Scientist: The target is a nucleotidyltransferase domain-containing protein: MCTQLQLNQITSEVKQNIQNMLGSRLHKIILYGSYARGDYDNESDIDMMVLADVPAGEIGTYRKQVNRVASKIGLEHDIMITIALKDKQFFENHQEILPFYRNVANEGVSIYGN

The starting antibody Fv, numbered sequentially along each chain, is: VH: QVQLQQPGTDLVKPGASVKLSCKASGYRVTVGFMHWVKQRPGQGLEWIGNINPRTGETNQNEKFKNKATLTVDKSSSTAYMHLSSLTSEDSAVYYCAIDGLGHGYWGQGTTLTVSS VL: DIVMTQSQKFMSTSVGDRVSVTCKASQNVYNGLAWYQQKPGQSPKALIYSISSRFSGVPDRFTGSGSGTDFTLTISDVQSEDLTEYFCEQGGGETDTFGGGTKLEIK

Colleague: Every structure and binding outcome here is a computational prediction, not a measurement.

Scientist: The first round combines heavy F33Y in CDR-H1, light G32Y in CDR-L1 and light G91A in CDR-L3. What happens?

Colleague: Predicted affinity decreases, so the starting design remains the baseline. Originally, heavy F33 grazes target S71, light G32 grazes target Q65, and the light G91 backbone hydrogen-bonds to target K64 and Q65. The variant cannot be placed reliably. Replacing both glycines may crowd that helix, but no single mutation can be blamed.

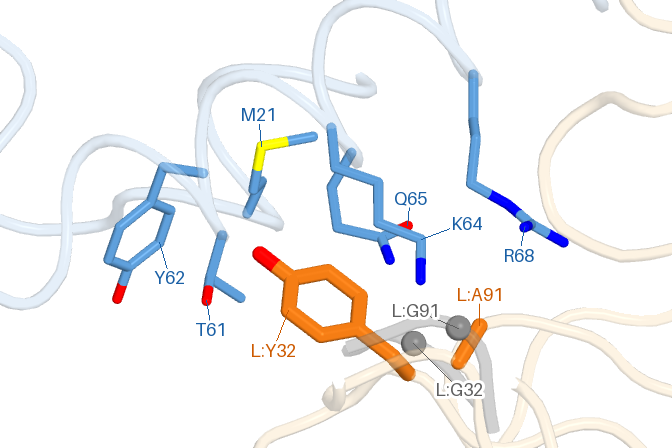
Light G91A and G32Y near target K64, Q65 and R68, with old side chains gray, new ones orange and target residues blue. Each close-up shows one of several predicted models, with close polar atoms joined by dashes; the description keeps to bonds found in a majority of the models.

Scientist: What about heavy D99E alone, in CDR-H3?

Colleague: It decreases predicted affinity and is dropped. Heavy D99 lies against target R68 and forms a salt bridge with it. Glutamate keeps the charge but reaches one carbon farther, which may fit poorly in this setting, though its modelled position is uncertain.

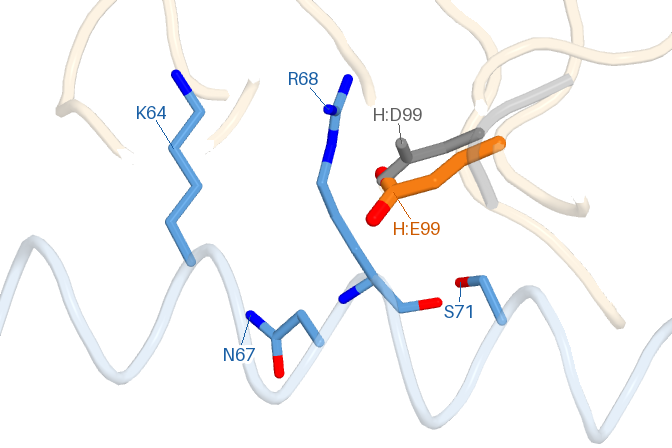
Heavy D99E with target K64, N67, R68 and S71.

Scientist: And heavy F33Y and D99E together with light G92F in CDR-L3?

Colleague: Predicted affinity increases greatly, and all three enter the baseline. Where phenylalanine only grazed target S71, heavy Y33 rests against target N67, R68 and S71, and its backbone hydrogen-bonds to that serine. The salt bridge from heavy position 99 moves from target R68 to K72, while the backbone hydrogen bond from light position 92 moves from target T61 to Q65.

Elsewhere, heavy R28, V31 and N59 gain packing against target D78, I79 and K64, respectively. Heavy L101 loses its packing with target R68 and V69, as does light Y49 with target K72. The interface seems to resettle, which may explain why mutations from losing rounds succeed in this combination.

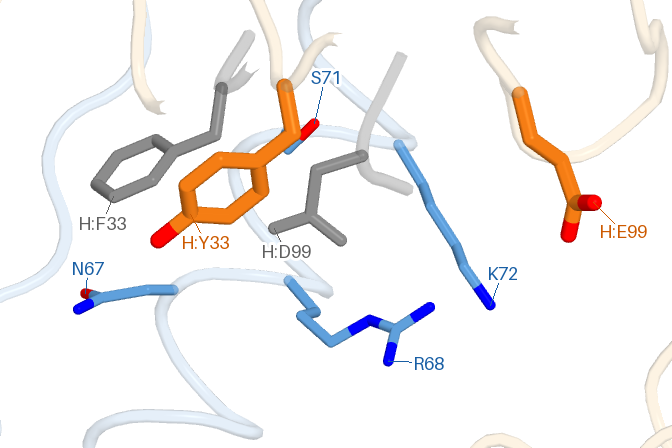
Heavy F33Y and D99E with target N67, R68, S71 and K72.

Scientist: What does heavy Y33A do?

Colleague: It causes a large decrease in predicted affinity, so tyrosine stays. Alanine removes the ring lying along target N67, R68 and S71, and no dependable complex emerges. A broad side chain probably matters here, although this does not separate tyrosine from the original phenylalanine.

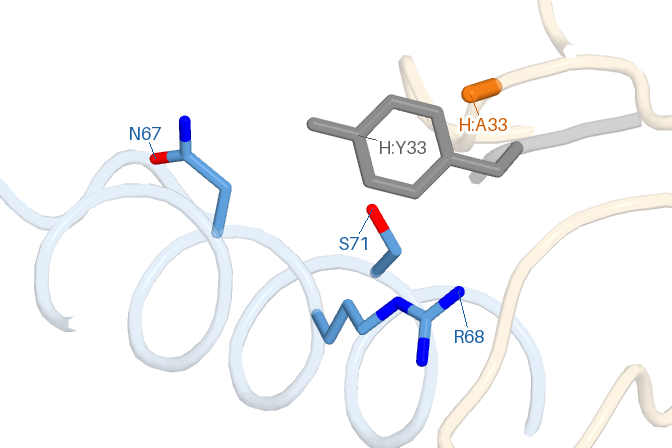
Heavy Y33A beside target N67, R68 and S71.

Scientist: How do heavy I98L, E99L and G102D fare, all in CDR-H3?

Colleague: Predicted affinity decreases sharply, and the baseline holds. There, heavy I98 sits against target L75, heavy E99 pairs with target K72, and the heavy G102 backbone hydrogen-bonds to target E76. The variant's placement is unclear. Removing a salt bridge and putting an acid near target E76 are both plausible costs, but their effects cannot be separated.

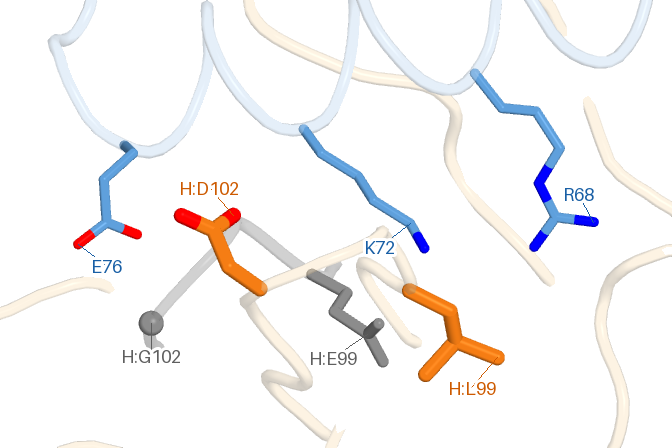
Heavy G102D and E99L laid onto the earlier design's pose, with target R68, K72 and E76.

Scientist: What about heavy G102Y by itself?

Colleague: Predicted affinity increases, and the mutation is carried forward. The backbone hydrogen bond to target E76 survives, while the new side chain leans against that glutamate and hydrogen-bonds to target E13. Tyrosine seems to suit this acidic patch by offering a packing surface and a hydroxyl donor without negative charge.

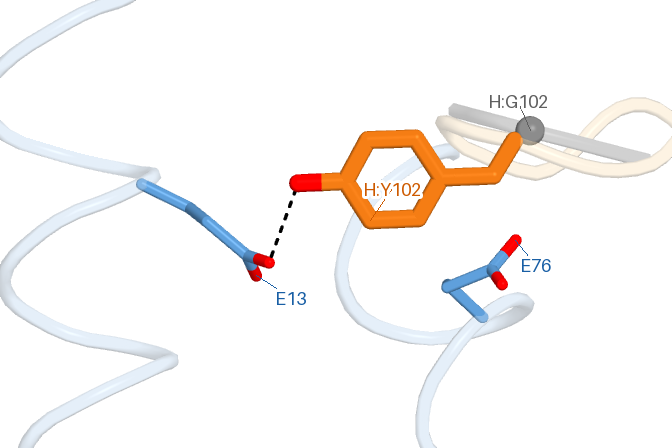
Heavy G102Y with target E13 and E76.

Scientist: And light G91A on its own?

Colleague: Predicted affinity is about the same, so the baseline keeps glycine. Light G91 now only skims target Q65 and R68, whereas alanine makes a backbone hydrogen bond to target Q65. The methyl group appears tolerated in this setting, but the added bond brings no clear gain.

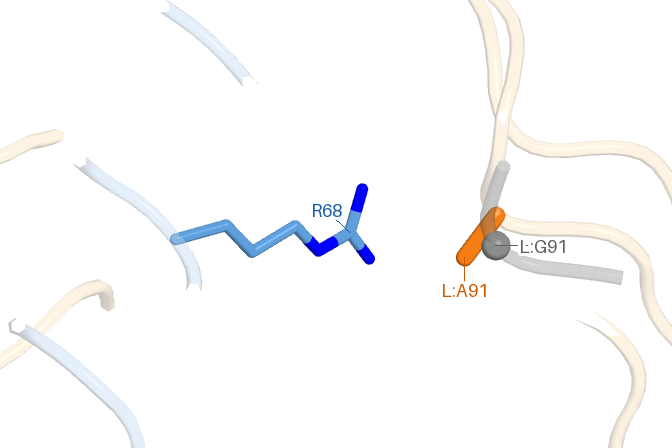
Light G91A near target R68.

Scientist: Suppose light F92G restores the starting glycine.

Colleague: Predicted affinity decreases steeply, and phenylalanine is retained. This isolates light F92 as important to the baseline. Its contact is a backbone hydrogen bond to target Q65, which glycine could also make, so the contacts do not explain the loss. Phenylalanine may restrain the loop, but the glycine variant gives no trustworthy structure to check.

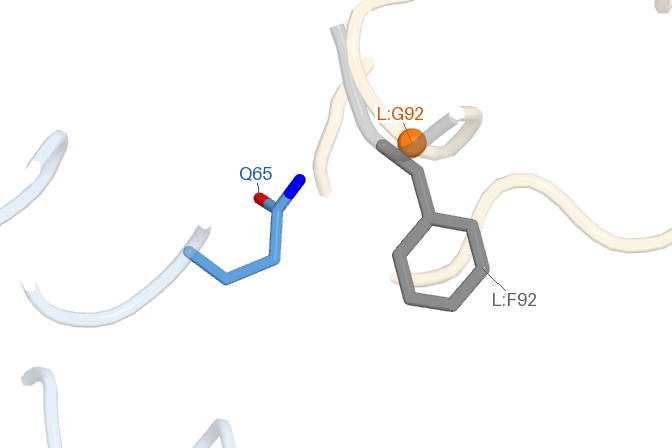
Light F92G laid onto the earlier design's pose, beside target Q65.

Scientist: What comes of heavy H103S in CDR-H3?

Colleague: Predicted affinity is essentially unchanged, and histidine stays. Both residues hydrogen-bond to target E76 through backbone and side chain, so a small polar residue apparently does the same job. Heavy E99 also gains a salt bridge to target R68, without an evident net benefit.

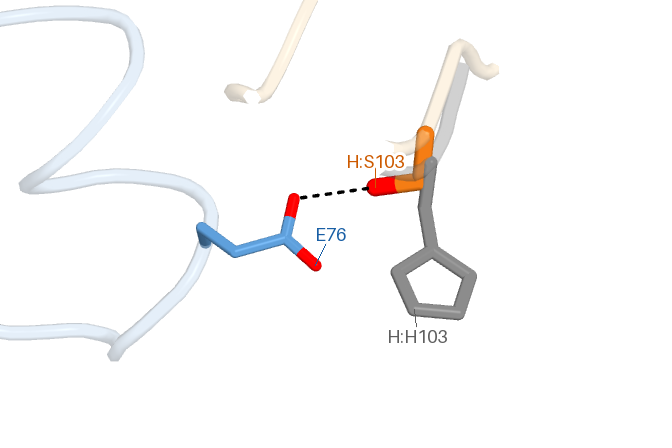
Heavy H103S beside target E76.

Scientist: This round joins heavy T30F in CDR-H1 with heavy E99A and G100L in CDR-H3. The result?

Colleague: A large decrease in predicted affinity, so none is kept. In the baseline, heavy T30 brushes target M80, heavy G100 brushes target K72, L75 and E76, and heavy E99 makes its salt bridge to target K72. Alanine cannot form that bridge, and the bulkier residues may not fit. With no reliable arrangement for the variant, either explanation is tentative.

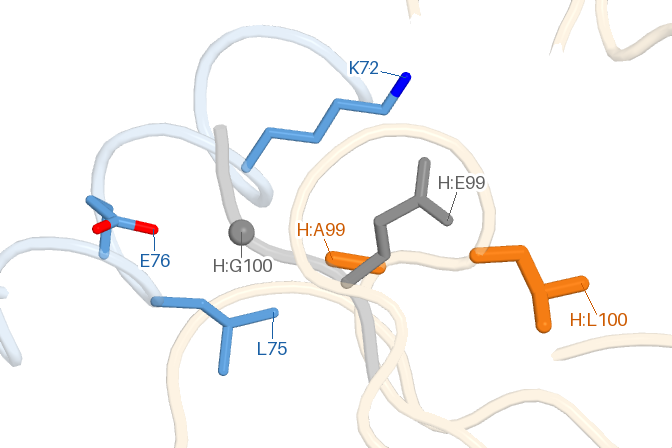
Heavy E99A and G100L laid onto the earlier design's pose, with target K72, L75 and E76.

Scientist: How about heavy Y27A in CDR-H1?

Colleague: Predicted affinity decreases, leaving the baseline as it is. Heavy Y27 nestles against target L75, while alanine makes only glancing contact with target L75 and D78. Heavy V31 gains a backbone hydrogen bond to target S71 but loses packing with target I79. The likely cost is poorer coverage of this hydrophobic patch.

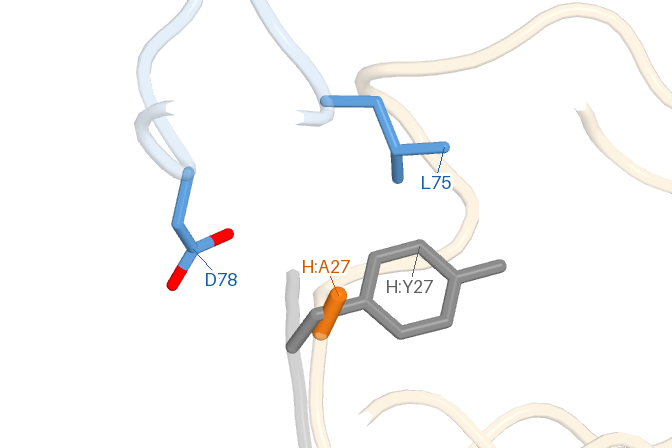
Heavy Y27A with target L75 and D78.

Scientist: And heavy Y27H combined with heavy G100W and L101R in CDR-H3?

Colleague: Together they decrease predicted affinity greatly and are discarded. Baseline heavy L101 fits among target E13, K72, I73 and E76, with its backbone hydrogen-bonded to target E76 and the target K72 backbone. Arginine there might repel that lysine, tryptophan might crowd the helix that heavy G100 skims, and histidine might cover target L75 less well. The modelled complex is too uncertain to say which matters.

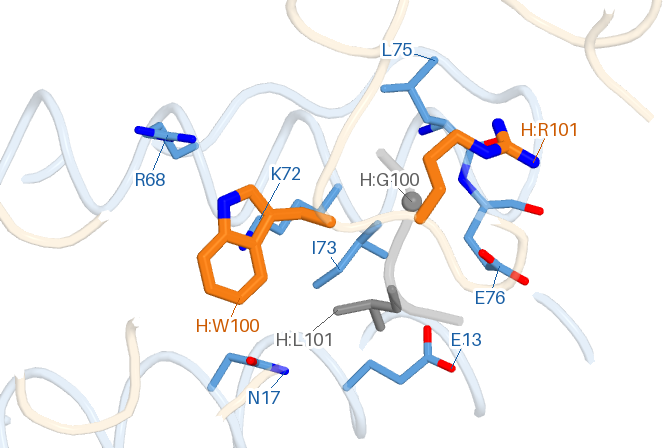
Heavy L101R and G100W laid onto the earlier design's pose, with target E13, K72, I73, L75 and E76.

Scientist: What does light E94Y in CDR-L3 do?

Colleague: Predicted affinity holds roughly steady, and the mutation is not adopted. The glutamate has only faint contact with target T61 and K64, and tyrosine only with target K64. This position seems too peripheral for either the charge or the ring to count for much.

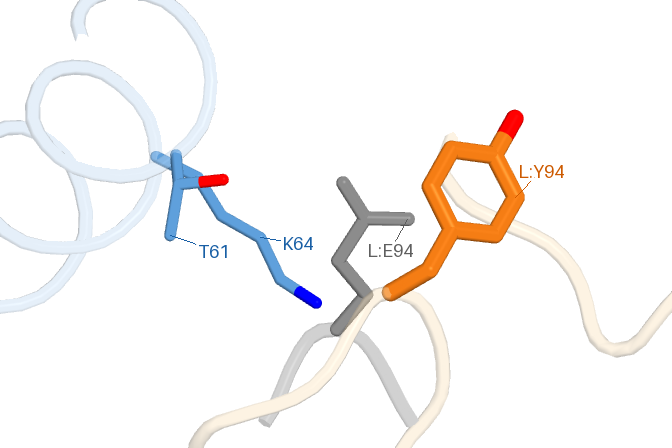
Light E94Y near target T61 and K64.

Scientist: And light D96H, in the same loop?

Colleague: That brings a decrease in predicted affinity, so aspartate remains. Light D96 forms a salt bridge with target R68, which histidine scarcely reaches. Heavy V31 and light G93 gain backbone hydrogen bonds to target S71 and R68, respectively, and light E94 settles against target K64. These apparently do not make up for the lost charge pair.

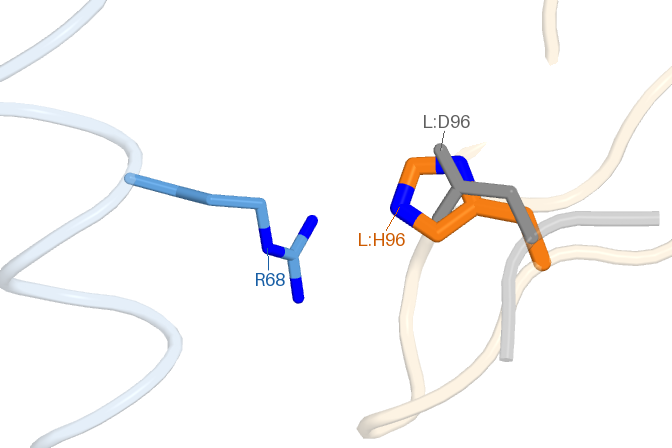
Light D96H beside target R68.

Scientist: What happens with heavy R28F in CDR-H1, heavy R54S in CDR-H2 and light G91M?

Colleague: Predicted affinity decreases by a wide margin, and the baseline stands. Heavy position 28 trades its packing and backbone hydrogen bond with target D78 for packing against target L75. Heavy Y27 shifts the opposite way, from target L75 to D78. Heavy S54 hardly reaches target M80, where arginine lay, and heavy V31 again exchanges packing with target I79 for a backbone bond to target S71.

Light M91 gains a backbone hydrogen bond to target Q65 and packing with target R68, both only skimmed by glycine. Disruption around target L75 through M80 probably outweighs those gains, though no mutation is isolated.

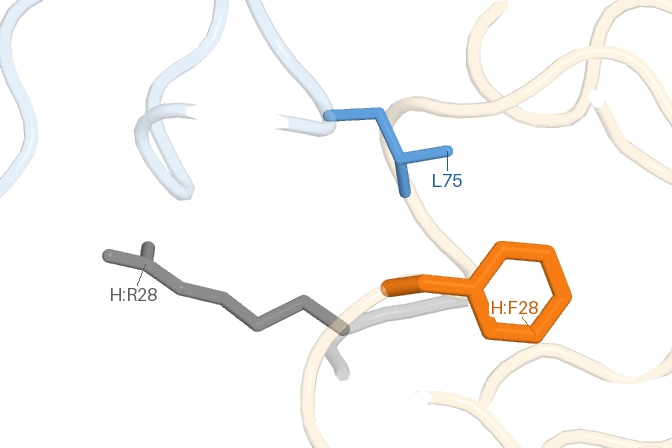
Heavy R28F near target L75, with the old binder laid onto the new pose.

Scientist: What about heavy Y27E?

Colleague: The decrease in predicted affinity is large, and tyrosine is kept. Close contact with target L75 gives way to a faint touch on target L75 and D78. Heavy V31 gains the backbone bond to target S71 but loses packing with target I79, and heavy Y33 loses packing with target N67. Like alanine, glutamate removes the ring. It also puts negative charge near target E76 and D78, which may explain the greater loss.

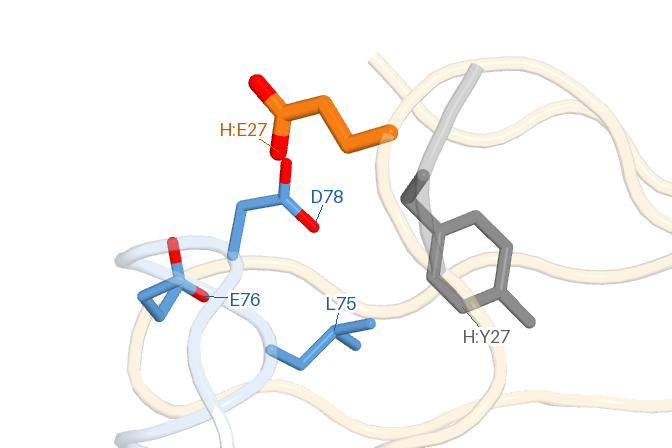
Heavy Y27E with target L75, E76 and D78.

Scientist: Which design comes out best overall?

Colleague: The one carrying heavy F33Y, D99E and G102Y with light G92F. Its predicted affinity is far above the starting design's, and its interface is modelled with confidence: VH: QVQLQQPGTDLVKPGASVKLSCKASGYRVTVGYMHWVKQRPGQGLEWIGNINPRTGETNQNEKFKNKATLTVDKSSSTAYMHLSSLTSEDSAVYYCAIEGLYHGYWGQGTTLTVSS VL: DIVMTQSQKFMSTSVGDRVSVTCKASQNVYNGLAWYQQKPGQSPKALIYSISSRFSGVPDRFTGSGSGTDFTLTISDVQSEDLTEYFCEQGFGETDTFGGGTKLEIK

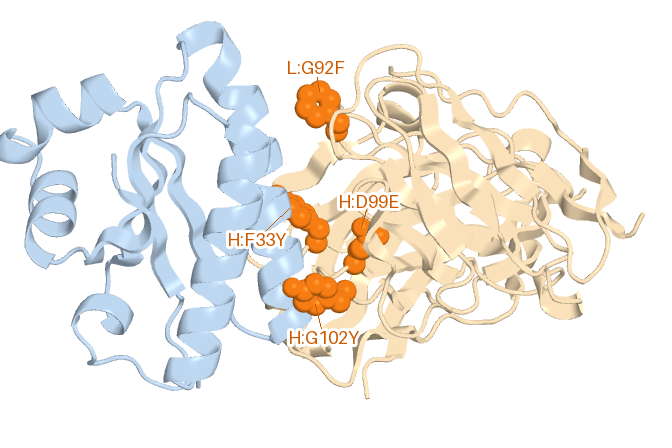
The whole final complex, with the target pale blue, the binder pale orange and side chains that differ from the start as orange spheres.

Scientist: So what does this target want from a binder?

Colleague: The predictions favor aromatic and hydrophobic side chains along the target helix and the loop after it. Heavy Y33 covers target N67, R68 and S71, heavy Y27 and I98 meet target L75, heavy V31 spans target G74, L75 and D78 through M80, and heavy L101 sits by target K72 and I73. Light F92 is also favored over glycine, for reasons its contacts leave open.

Around that core, they favor acids facing the target's basic residues: light D96 at target R68 and, given its accompanying mutations, heavy E99 at target K72. The acidic patch suits hydrogen-bond donors, with heavy Y102 at target E13 and E76, and histidine or serine at heavy position 103.

They argue against stripping the rings from heavy Y27, heavy Y33 or light F92, putting an acid at heavy position 27, or losing the charge of light D96. Bulk at heavy G100 and replacements of heavy R28, R54 or L101 also look risky, though that evidence comes only from combined mutations.